Q: How can an antibody grip a glycine-rich loop, which offers mostly backbone, amid hydrophobic and charged side chains? The target is a Bradyrhizobium signal transduction histidine kinase.

Target: MLVESVRDYAIFTMDRDGIITSWPAGAAAVFGWSEGEILGRSVDTTFVPEDVASGEPQKERERALLQGIAPNVREHLRKDGSRIFIHGSTQPLAGSGGIREFIKIGQDVTDPAGTAGLGRE

Starting Fv: VH: QVQLQQSGAELVRPGTSVKMSCKAAGYDFKKYDIGWIKQRPGHGLEWIGDIFPLNGKTNYNEKFKVKATLTADTSSVTAYMQLSSLTSEDSAIYYCTRADNVFIDYWGQGTLVTVSA VL: DIVMTQSPSSLAMSVGQKVTLSCKSSQSLYFELVKKNFLAWYQQKPGQSPKMLVYFASTRASGVPDRFIGSGSGTDFTLTISSVQAEDLADYFCQQVLHSPSTFGAGTKLELK

A model of the two together, with the target as the first chain:
Amino acid sequence: MLVESVRDYAIFTMDRDGIITSWPAGAAAVFGWSEGEILGRSVDTTFVPEDVASGEPQKERERALLQGIAPNVREHLRKDGSRIFIHGSTQPLAGSGGIREFIKIGQDVTDPAGTAGLGRE
Amino acid sequence: QVQLQQSGAELVRPGTSVKMSCKAAGYDFKKYDIGWIKQRPGHGLEWIGDIFPLNGKTNYNEKFKVKATLTADTSSVTAYMQLSSLTSEDSAIYYCTRADNVFIDYWGQGTLVTVSA
Amino acid sequence: DIVMTQSPSSLAMSVGQKVTLSCKSSQSLYFELVKKNFLAWYQQKPGQSPKMLVYFASTRASGVPDRFIGSGSGTDFTLTISSVQAEDLADYFCQQVLHSPSTFGAGTKLELK
Repeated sequence: MLVESVRDYAIFTMDRDGIITSWPAGAAAVFGWSEGEILGRSVDTTFVPEDVASGEPQKERERALLQGIAPNVREHLRKDGSRIFIHGSTQPLAGSGGIREFIKIGQDVTDPAGTAGLGRE
Repeated sequence: QVQLQQSGAELVRPGTSVKMSCKAAGYDFKKYDIGWIKQRPGHGLEWIGDIFPLNGKTNYNEKFKVKATLTADTSSVTAYMQLSSLTSEDSAIYYCTRADNVFIDYWGQGTLVTVSA
Repeated sequence: DIVMTQSPSSLAMSVGQKVTLSCKSSQSLYFELVKKNFLAWYQQKPGQSPKMLVYFASTRASGVPDRFIGSGSGTDFTLTISSVQAEDLADYFCQQVLHSPSTFGAGTKLELK
């Protein structure tokens, strides 16, 4: 239960431009990037190429800021190029003091037993 | 309806501490930012800090980081601010606020603090 | 910290006159991601706590009369009261909420002649 929560969950932060500002161990486990490799890189790196091309990373932050939370239920990309399915959300870290960052929380819900021969449909 | 009811006026001596309260009603307390604003005549309004009651996360204006301590108690639906090492510069009206995102949509009635030697 | 400069500091007007209040920011308040300006206006009547009039520079808060009109973008913002009423006697403050720490202007005091 505790081990499952750590391995399944990514929680990380990014600045207003989508540049990653924190990358705890859960995010490293889910996406395959170490903190040293991904800090200062765009969150776009974690999206599949078609979603980057459609502007989804930016639209996610826009919805999060305007609506308080942006659901994020879609495929993402690991460091090794493999696709994972994330069920999560993005929220602004904002209050009466202004906008600071965004926090993204996502659970990897990719079918672990079925990935051999099934793909990511 | 949303209400923020603040504790009453305080008359205190320099060097002491004061703790004031902000009791919320009419909304889901743990899901909205509670901010604190200082108002002195001739000095306008200053943002002190905020707290998100669900997880207790605080952010402070650097100017107030040593002066103010923000807490929240979800079971009593109350936010608190403690001011330490009081001086005459701390004499002010202090408001608690609720923000939807970044914009303050509700203000408490204010707590007057008077620091008198 | 972002400096918010309001002018005039005080203003005396007759009922029915048009009032224009200025708020200038030391940095742009326009956030390209959402294409909005993170500026709010508040009214504080004597003896009362502030009340929000406008957010996102030009959007009136619920229940605020149509005579209150926010405008401007970037660094220059205006609150216009198209026909001042007796109950509009108050202090008016702008606040930027884009950059932490958020900051307020020093206010404009509106008095009736």

A: These structures and binding effects are model predictions, so experiments might disagree. Numbering is sequential along each chain; binder residues carry VH or VL, and all others are the target's.

Q: VL Ser102 hydrogen-bonds to the backbone of Ser96 and Gly97. What is the binding consequence of mutating VL serine 102 to tyrosine?

A: Greatly reduced predicted binding, with no reliable placement. The ring probably cannot fit against the loop.

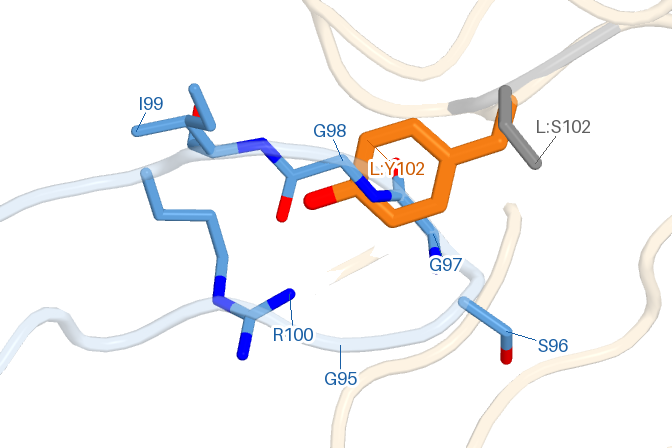
VL serine 102 to tyrosine is overlaid on the earlier pose, old side chain gray, new orange, and target Gly95 to Arg100 blue. Dashes in these pictures mark polar contacts in a single prediction; the text counts only contacts that most of the models share.

Q: Is it an improvement to combine VH aspartate 33 to arginine, VH isoleucine 104 to phenylalanine, VL valine 34 to glutamate and VL serine 102 to valine? VL Val34 touches Glu62, Leu65 and Leu66; the others contact Ser96.

A: No, a large predicted step backward, without a dependable pose. Loop crowding or repulsion from Glu62 could contribute.

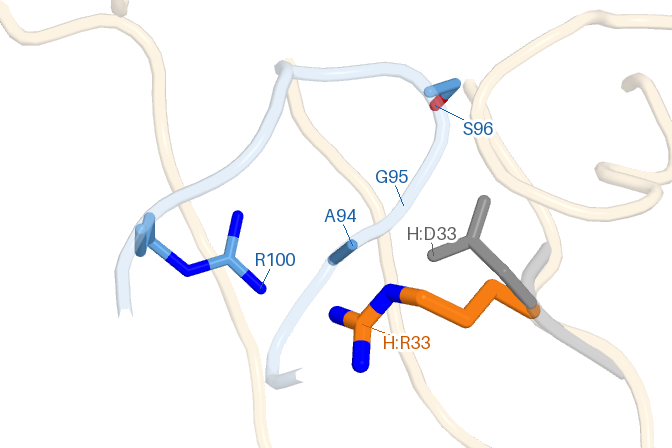
VH aspartate 33 to arginine is overlaid near target Gly95 and Ser96.

Q: VL Phe31 rests against Arg16, Leu65 and Ile99. Does VL phenylalanine 31 to tyrosine change the hold?

A: Yes, it is predicted to hold better and becomes the current lead. The ring keeps those contacts and adds a hydrogen bond to Arg16's backbone, plausibly explaining the gain.

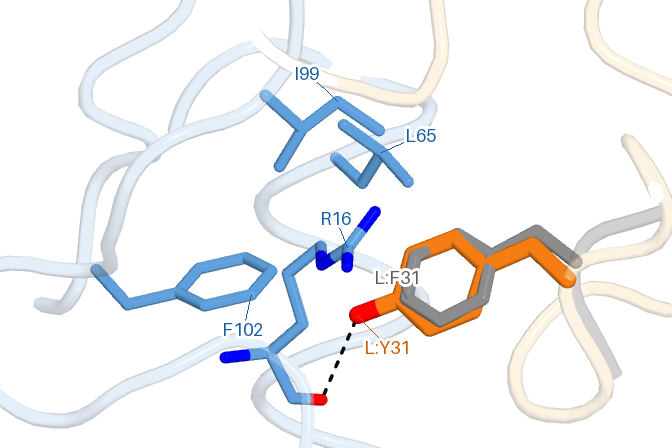
VL phenylalanine 31 to tyrosine appears with target Arg16, Leu65 and Ile99.

Q: What follows from VH aspartate 33 to proline, VH asparagine 55 to phenylalanine, VL valine 97 to leucine and VL leucine 98 to valine? Respectively, the originals touch Gly95, lack steady contact, graze the loop, and bond to Arg16 and Ile99.

A: Enhanced predicted binding, making this the current lead. The pose shifts: VH Phe55 meets Ile11 and Ile103, and VL Leu97 takes over the backbone bond to Ile99. VH Pro33 stays on Gly95, and VL Val98 still bonds to Arg16. Covering hydrophobic strand residues may help, though no mutation is isolated.

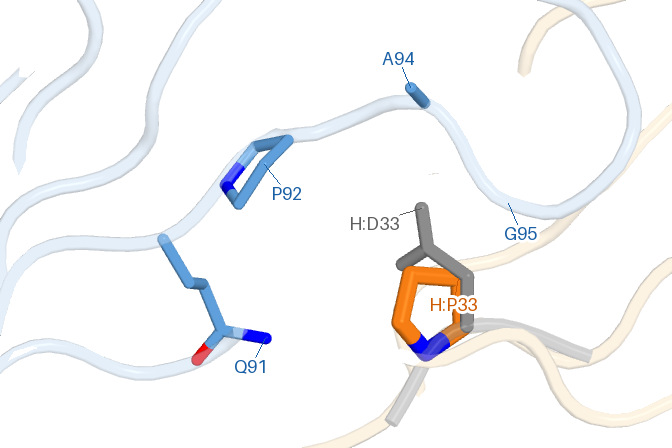
VH aspartate 33 to proline appears near target Ala94 and Gly95, with the old binder overlaid on the new pose.

Q: VH Gly35 just brushes Ser96. Is VH glycine 35 to aspartate an improvement?

A: No, roughly equal in prediction, so it is left out. Aspartate hydrogen-bonds to Ser96 while VH Trp47 loses its bond there, perhaps an even trade.

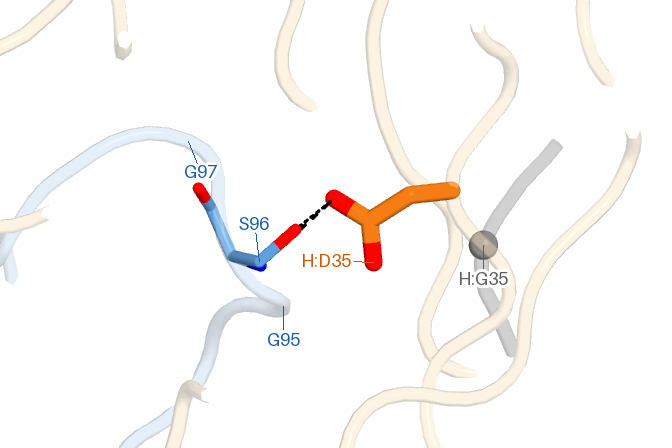
VH glycine 35 to aspartate appears with target Gly95, Ser96 and Gly97.

Q: VH Tyr32 grazes Ile69, and VL Ser102 still bonds to the loop. Does the hold change with VH tyrosine 32 to leucine plus VL serine 102 to phenylalanine?

A: Yes, the modelled hold is much weaker. VH Leu32 grazes Gln91, while VL Phe102 lies along Gly97 to Arg100 without serine's hydrogen bonds. Packing apparently cannot replace them.

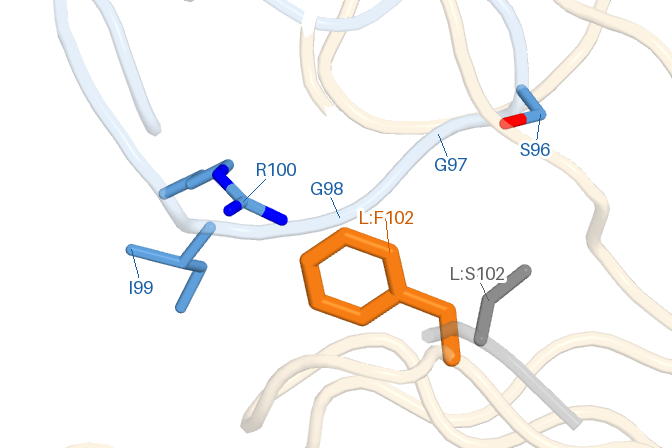
VL serine 102 to phenylalanine appears with target Ser96 to Arg100.

Q: VH Lys57 touches Thr13 and Leu93 and forms a salt bridge with Glu101. What does VH lysine 57 to isoleucine do?

A: Predicted binding is essentially unaltered, and lysine stays. Isoleucine keeps only Leu93, but new loop hydrogen bonds from VH Asp50 may compensate.

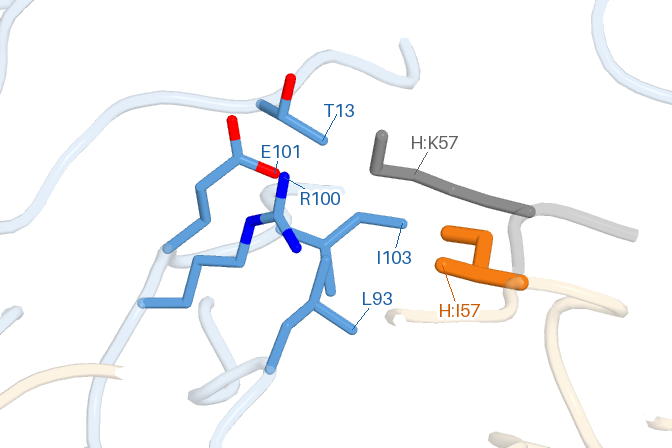
VH lysine 57 to isoleucine appears with target Thr13, Leu93 and Glu101.

Q: VH Asn101 bonds to Leu66's backbone and touches Gln67. Does VH asparagine 101 to leucine improve on the current lead?

A: No, it is a large predicted setback. Leucine contacts Gly68 instead; nonpolar bulk may suit this helix end poorly.

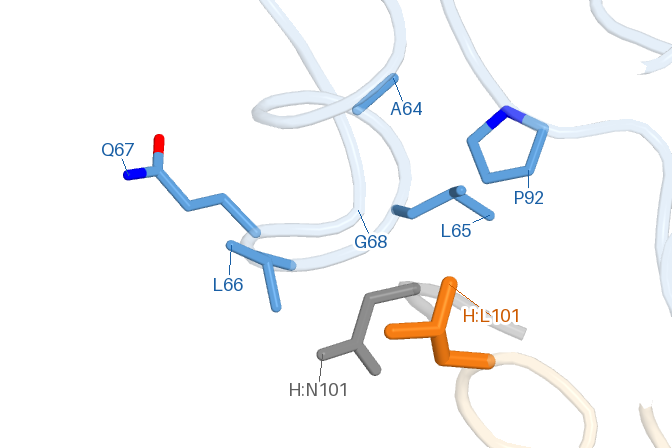
VH asparagine 101 to leucine appears with target Leu66, Gln67 and Gly68.

Q: VH Lys31's backbone bonds to Gln91, and VL Val34 touches Glu62, Leu65 and Leu66. Do VH lysine 31 to phenylalanine and VL valine 34 to alanine alter the grip?

A: Yes, the predicted grip improves, and this variant becomes the current lead. Phenylalanine keeps the backbone bond and reaches Tyr9 and Ile105, while alanine retains both leucines. Added hydrophobic burial is a plausible reason, but either mutation could contribute.

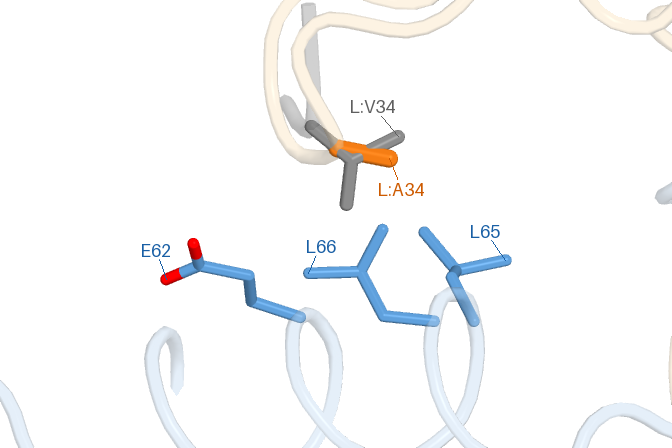
VL valine 34 to alanine appears with target Glu62, Leu65 and Leu66.

Q: VH Asp100 scarcely reaches Gly68. What is the consequence of VH aspartate 100 to asparagine?

A: About the same predicted binding, so the current lead stands. Asparagine finds no steady partner, suggesting the charge matters little.

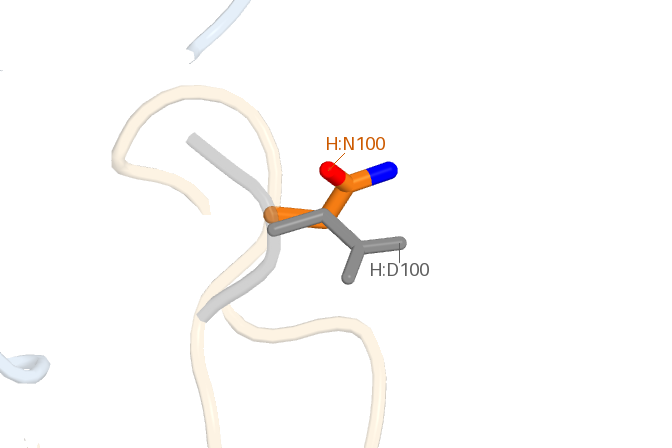
VH aspartate 100 to asparagine appears with no target residue close enough to draw.

Q: Is a variant with VH aspartate 28 to glutamate, VH phenylalanine 31 to valine, VH aspartate 50 to glutamate and VL serine 102 to arginine better? The first has no steady contact, the second meets Tyr9, Gln91 and Ile105, and the others touch Gly95 and Gly97 respectively.

A: No, it is predicted to be far worse, with no trustworthy pose. Bulk at VL 102 is again a suspect, though not isolated here.

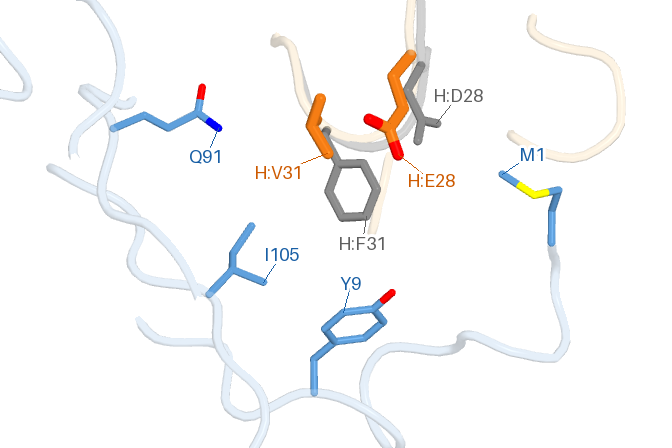
VH phenylalanine 31 to valine and VH aspartate 28 to glutamate are overlaid near target Tyr9, Gln91 and Ile105.

Q: Does the hold differ with VH tyrosine 32 to lysine, VH asparagine 59 to glutamate, VH aspartate 100 to asparagine and VH asparagine 101 to glycine? VH Asn59 hydrogen-bonds to Arg100; the others now only skim Gln91 or Gly68.

A: Yes, it holds better in the model and becomes the current lead. VH Glu59 forms a salt bridge with Arg100, despite nearby Glu101, while the other three make only glancing contact. The charge pair may help, as might glycine's small size.

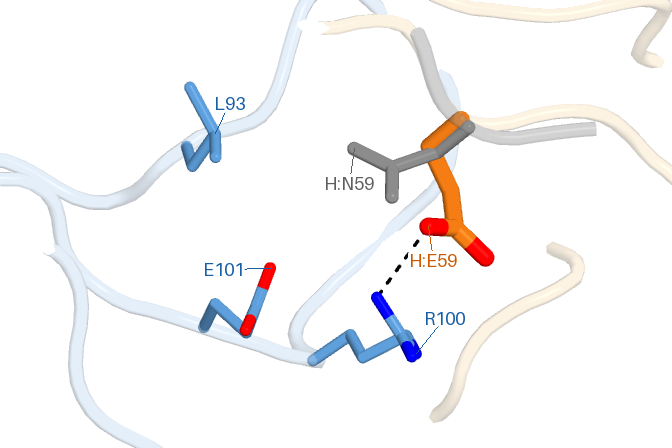
VH asparagine 59 to glutamate appears with target Leu93, Arg100 and Glu101.

Q: Here VL Ser102 bonds to Ser96 and Gly97. What does VL serine 102 to leucine do?

A: It sharply reduces predicted binding. Leucine loses both bonds and merely brushes Gly95, and VH contacts with the loop also disappear, suggesting that its bulk displaces the loop.

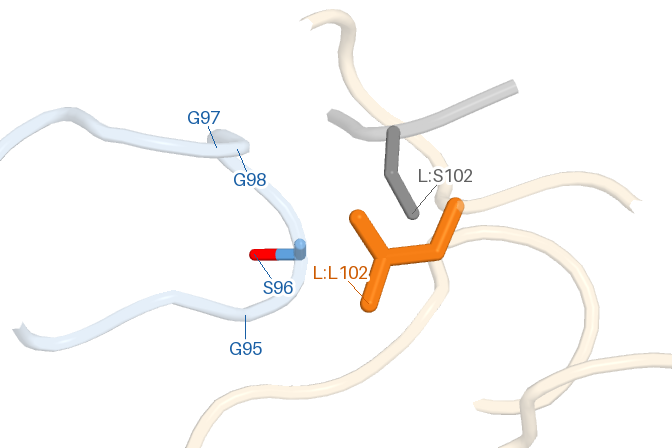
VL serine 102 to leucine appears with target Gly95 to Gly98.

Q: VH Phe52 and VH Phe55 cover the patch around Ile103, VL Leu33 lies along the helix from Gln58 to Leu65, and VL Phe56 touches Leu66. Is combining VH phenylalanine 52 to tyrosine, VH phenylalanine 55 to glycine, VL leucine 33 to proline and VL phenylalanine 56 to isoleucine an improvement?

A: No, a large computed step backward. Tyrosine bonds to Gln91 but leaves Ile105, and the other three lose nearly all contact. Lost hydrophobic packing probably outweighs the new bond.

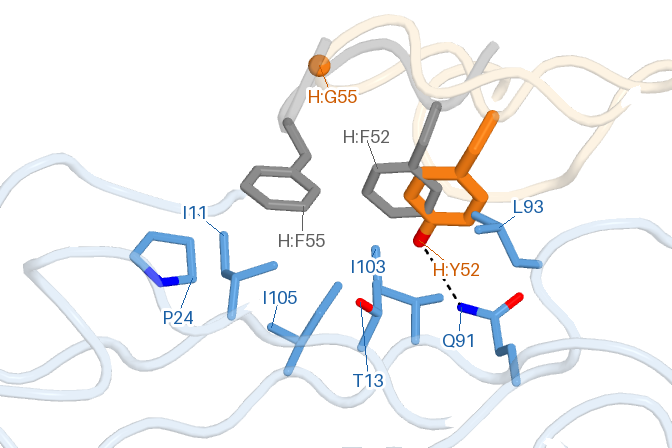
VH phenylalanine 52 to tyrosine and VH phenylalanine 55 to glycine appear with target Ile11, Gln91 and Ile103.

Q: VH Lys57 pairs with Glu101, while VL Leu97 touches Gly98 and bonds to Ile99. Do VH lysine 57 to isoleucine and VL leucine 97 to phenylalanine change the hold?

A: Yes, the predicted hold weakens. Isoleucine touches only Leu93; phenylalanine keeps the backbone bond but loses Gly98. Since the VH mutation alone is neutral in an earlier lead, the ring is the likelier cause.

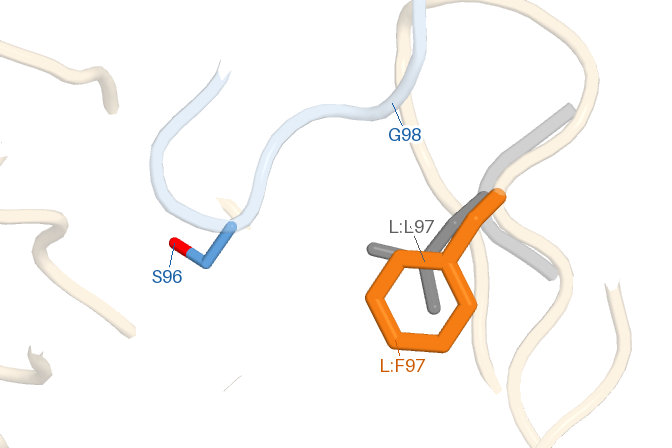
VL leucine 97 to phenylalanine appears with target Ser96 and Gly98.

Q: What about VL leucine 97 to isoleucine, at that same contact, with VL proline 101 to leucine, where proline grazes Gly97?

A: Reduced predicted binding. VL Ile97 keeps the Ile99 bond but loses Gly98, and VL Leu101 still only grazes Gly97. Leucine's shape at VL 97 or proline's rigidity may matter.

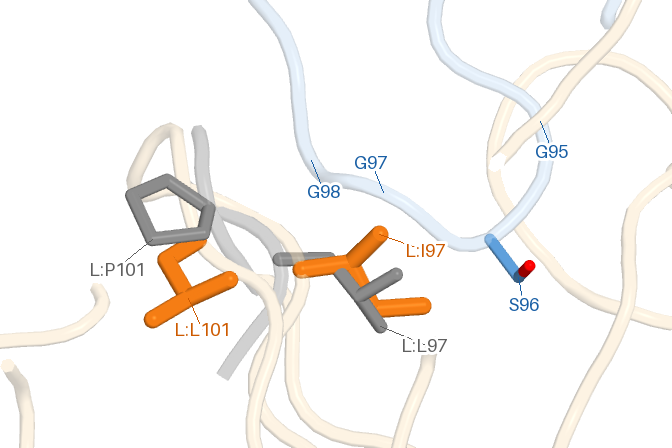
VL leucine 97 to isoleucine and VL proline 101 to leucine appear with target Gly95 to Gly98.

Q: Would VH phenylalanine 52 to leucine, VH phenylalanine 55 to methionine, VL tyrosine 31 to arginine and VL phenylalanine 56 to tyrosine be an improvement? The VH rings cover the Ile103 patch; the VL rings together touch Arg16, Leu65, Leu66 and Ile99.

A: No, the prediction is far worse. The VH replacements lose Val6, Pro24 and Ile105. VL Arg31 pairs with Glu62 but sits near Arg16, and VL Tyr56 bonds to Leu65's backbone. Thinner packing and repulsion may outweigh those gains.

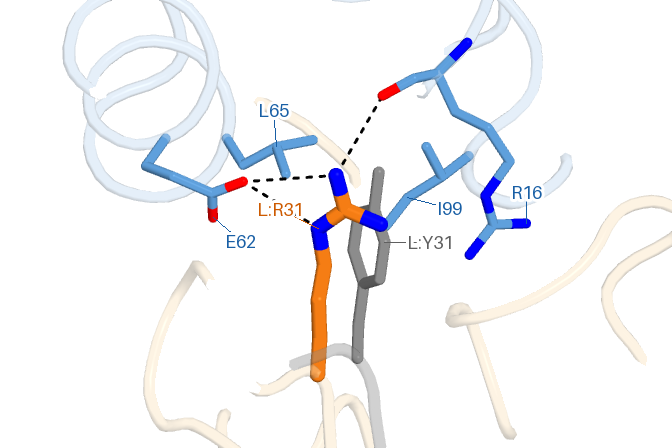
VL tyrosine 31 to arginine appears with target Arg16, Glu62, Leu65 and Ile99.

Q: Which design is best overall?

A: The lead that introduces VH Glu59, predicted to bind far better than the start, with a confidently modelled interface.

Its sequence: VH: QVQLQQSGAELVRPGTSVKMSCKAAGYDFKFKPIGWIKQRPGHGLEWIGDIFPLFGKTEYNEKFKVKATLTADTSSVTAYMQLSSLTSEDSAIYYCTRANGVFIDYWGQGTLVTVSA VL: DIVMTQSPSSLAMSVGQKVTLSCKSSQSLYYELAKKNFLAWYQQKPGQSPKMLVYFASTRASGVPDRFIGSGSGTDFTLTISSVQAEDLADYFCQQLVHSPSTFGAGTKLELK

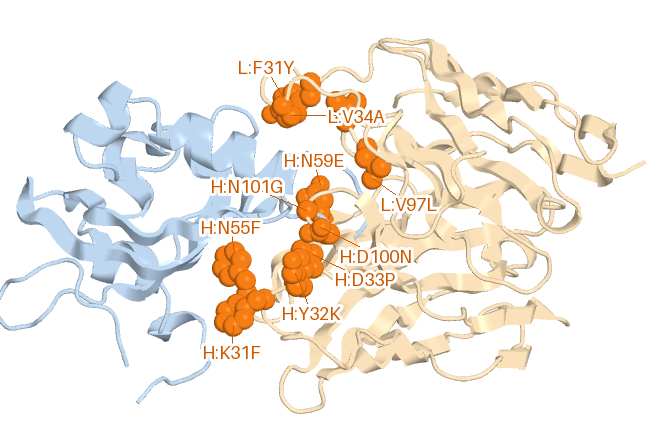
The final complex shows the target pale blue, the binder pale orange and the mutated side chains as orange spheres.

Q: What does this target want from a binder?

A: The predictions favor compact hydrogen-bonding partners for the Gly95 to Gly97 backbone, namely VL Ser102 and VH Asp50, with VL Leu97 fitted against Gly98. They favor aromatic rings at VH 31, 52 and 55 over the hydrophobic strands, VL Tyr31 against Arg16, Leu65 and Ile99, and possibly an acid at VH 59 facing Arg100. Several of these preferences rest on combined mutations. The predictions disfavor stripping those rings, leucine at VH 101 and, most consistently, larger side chains at VL 102.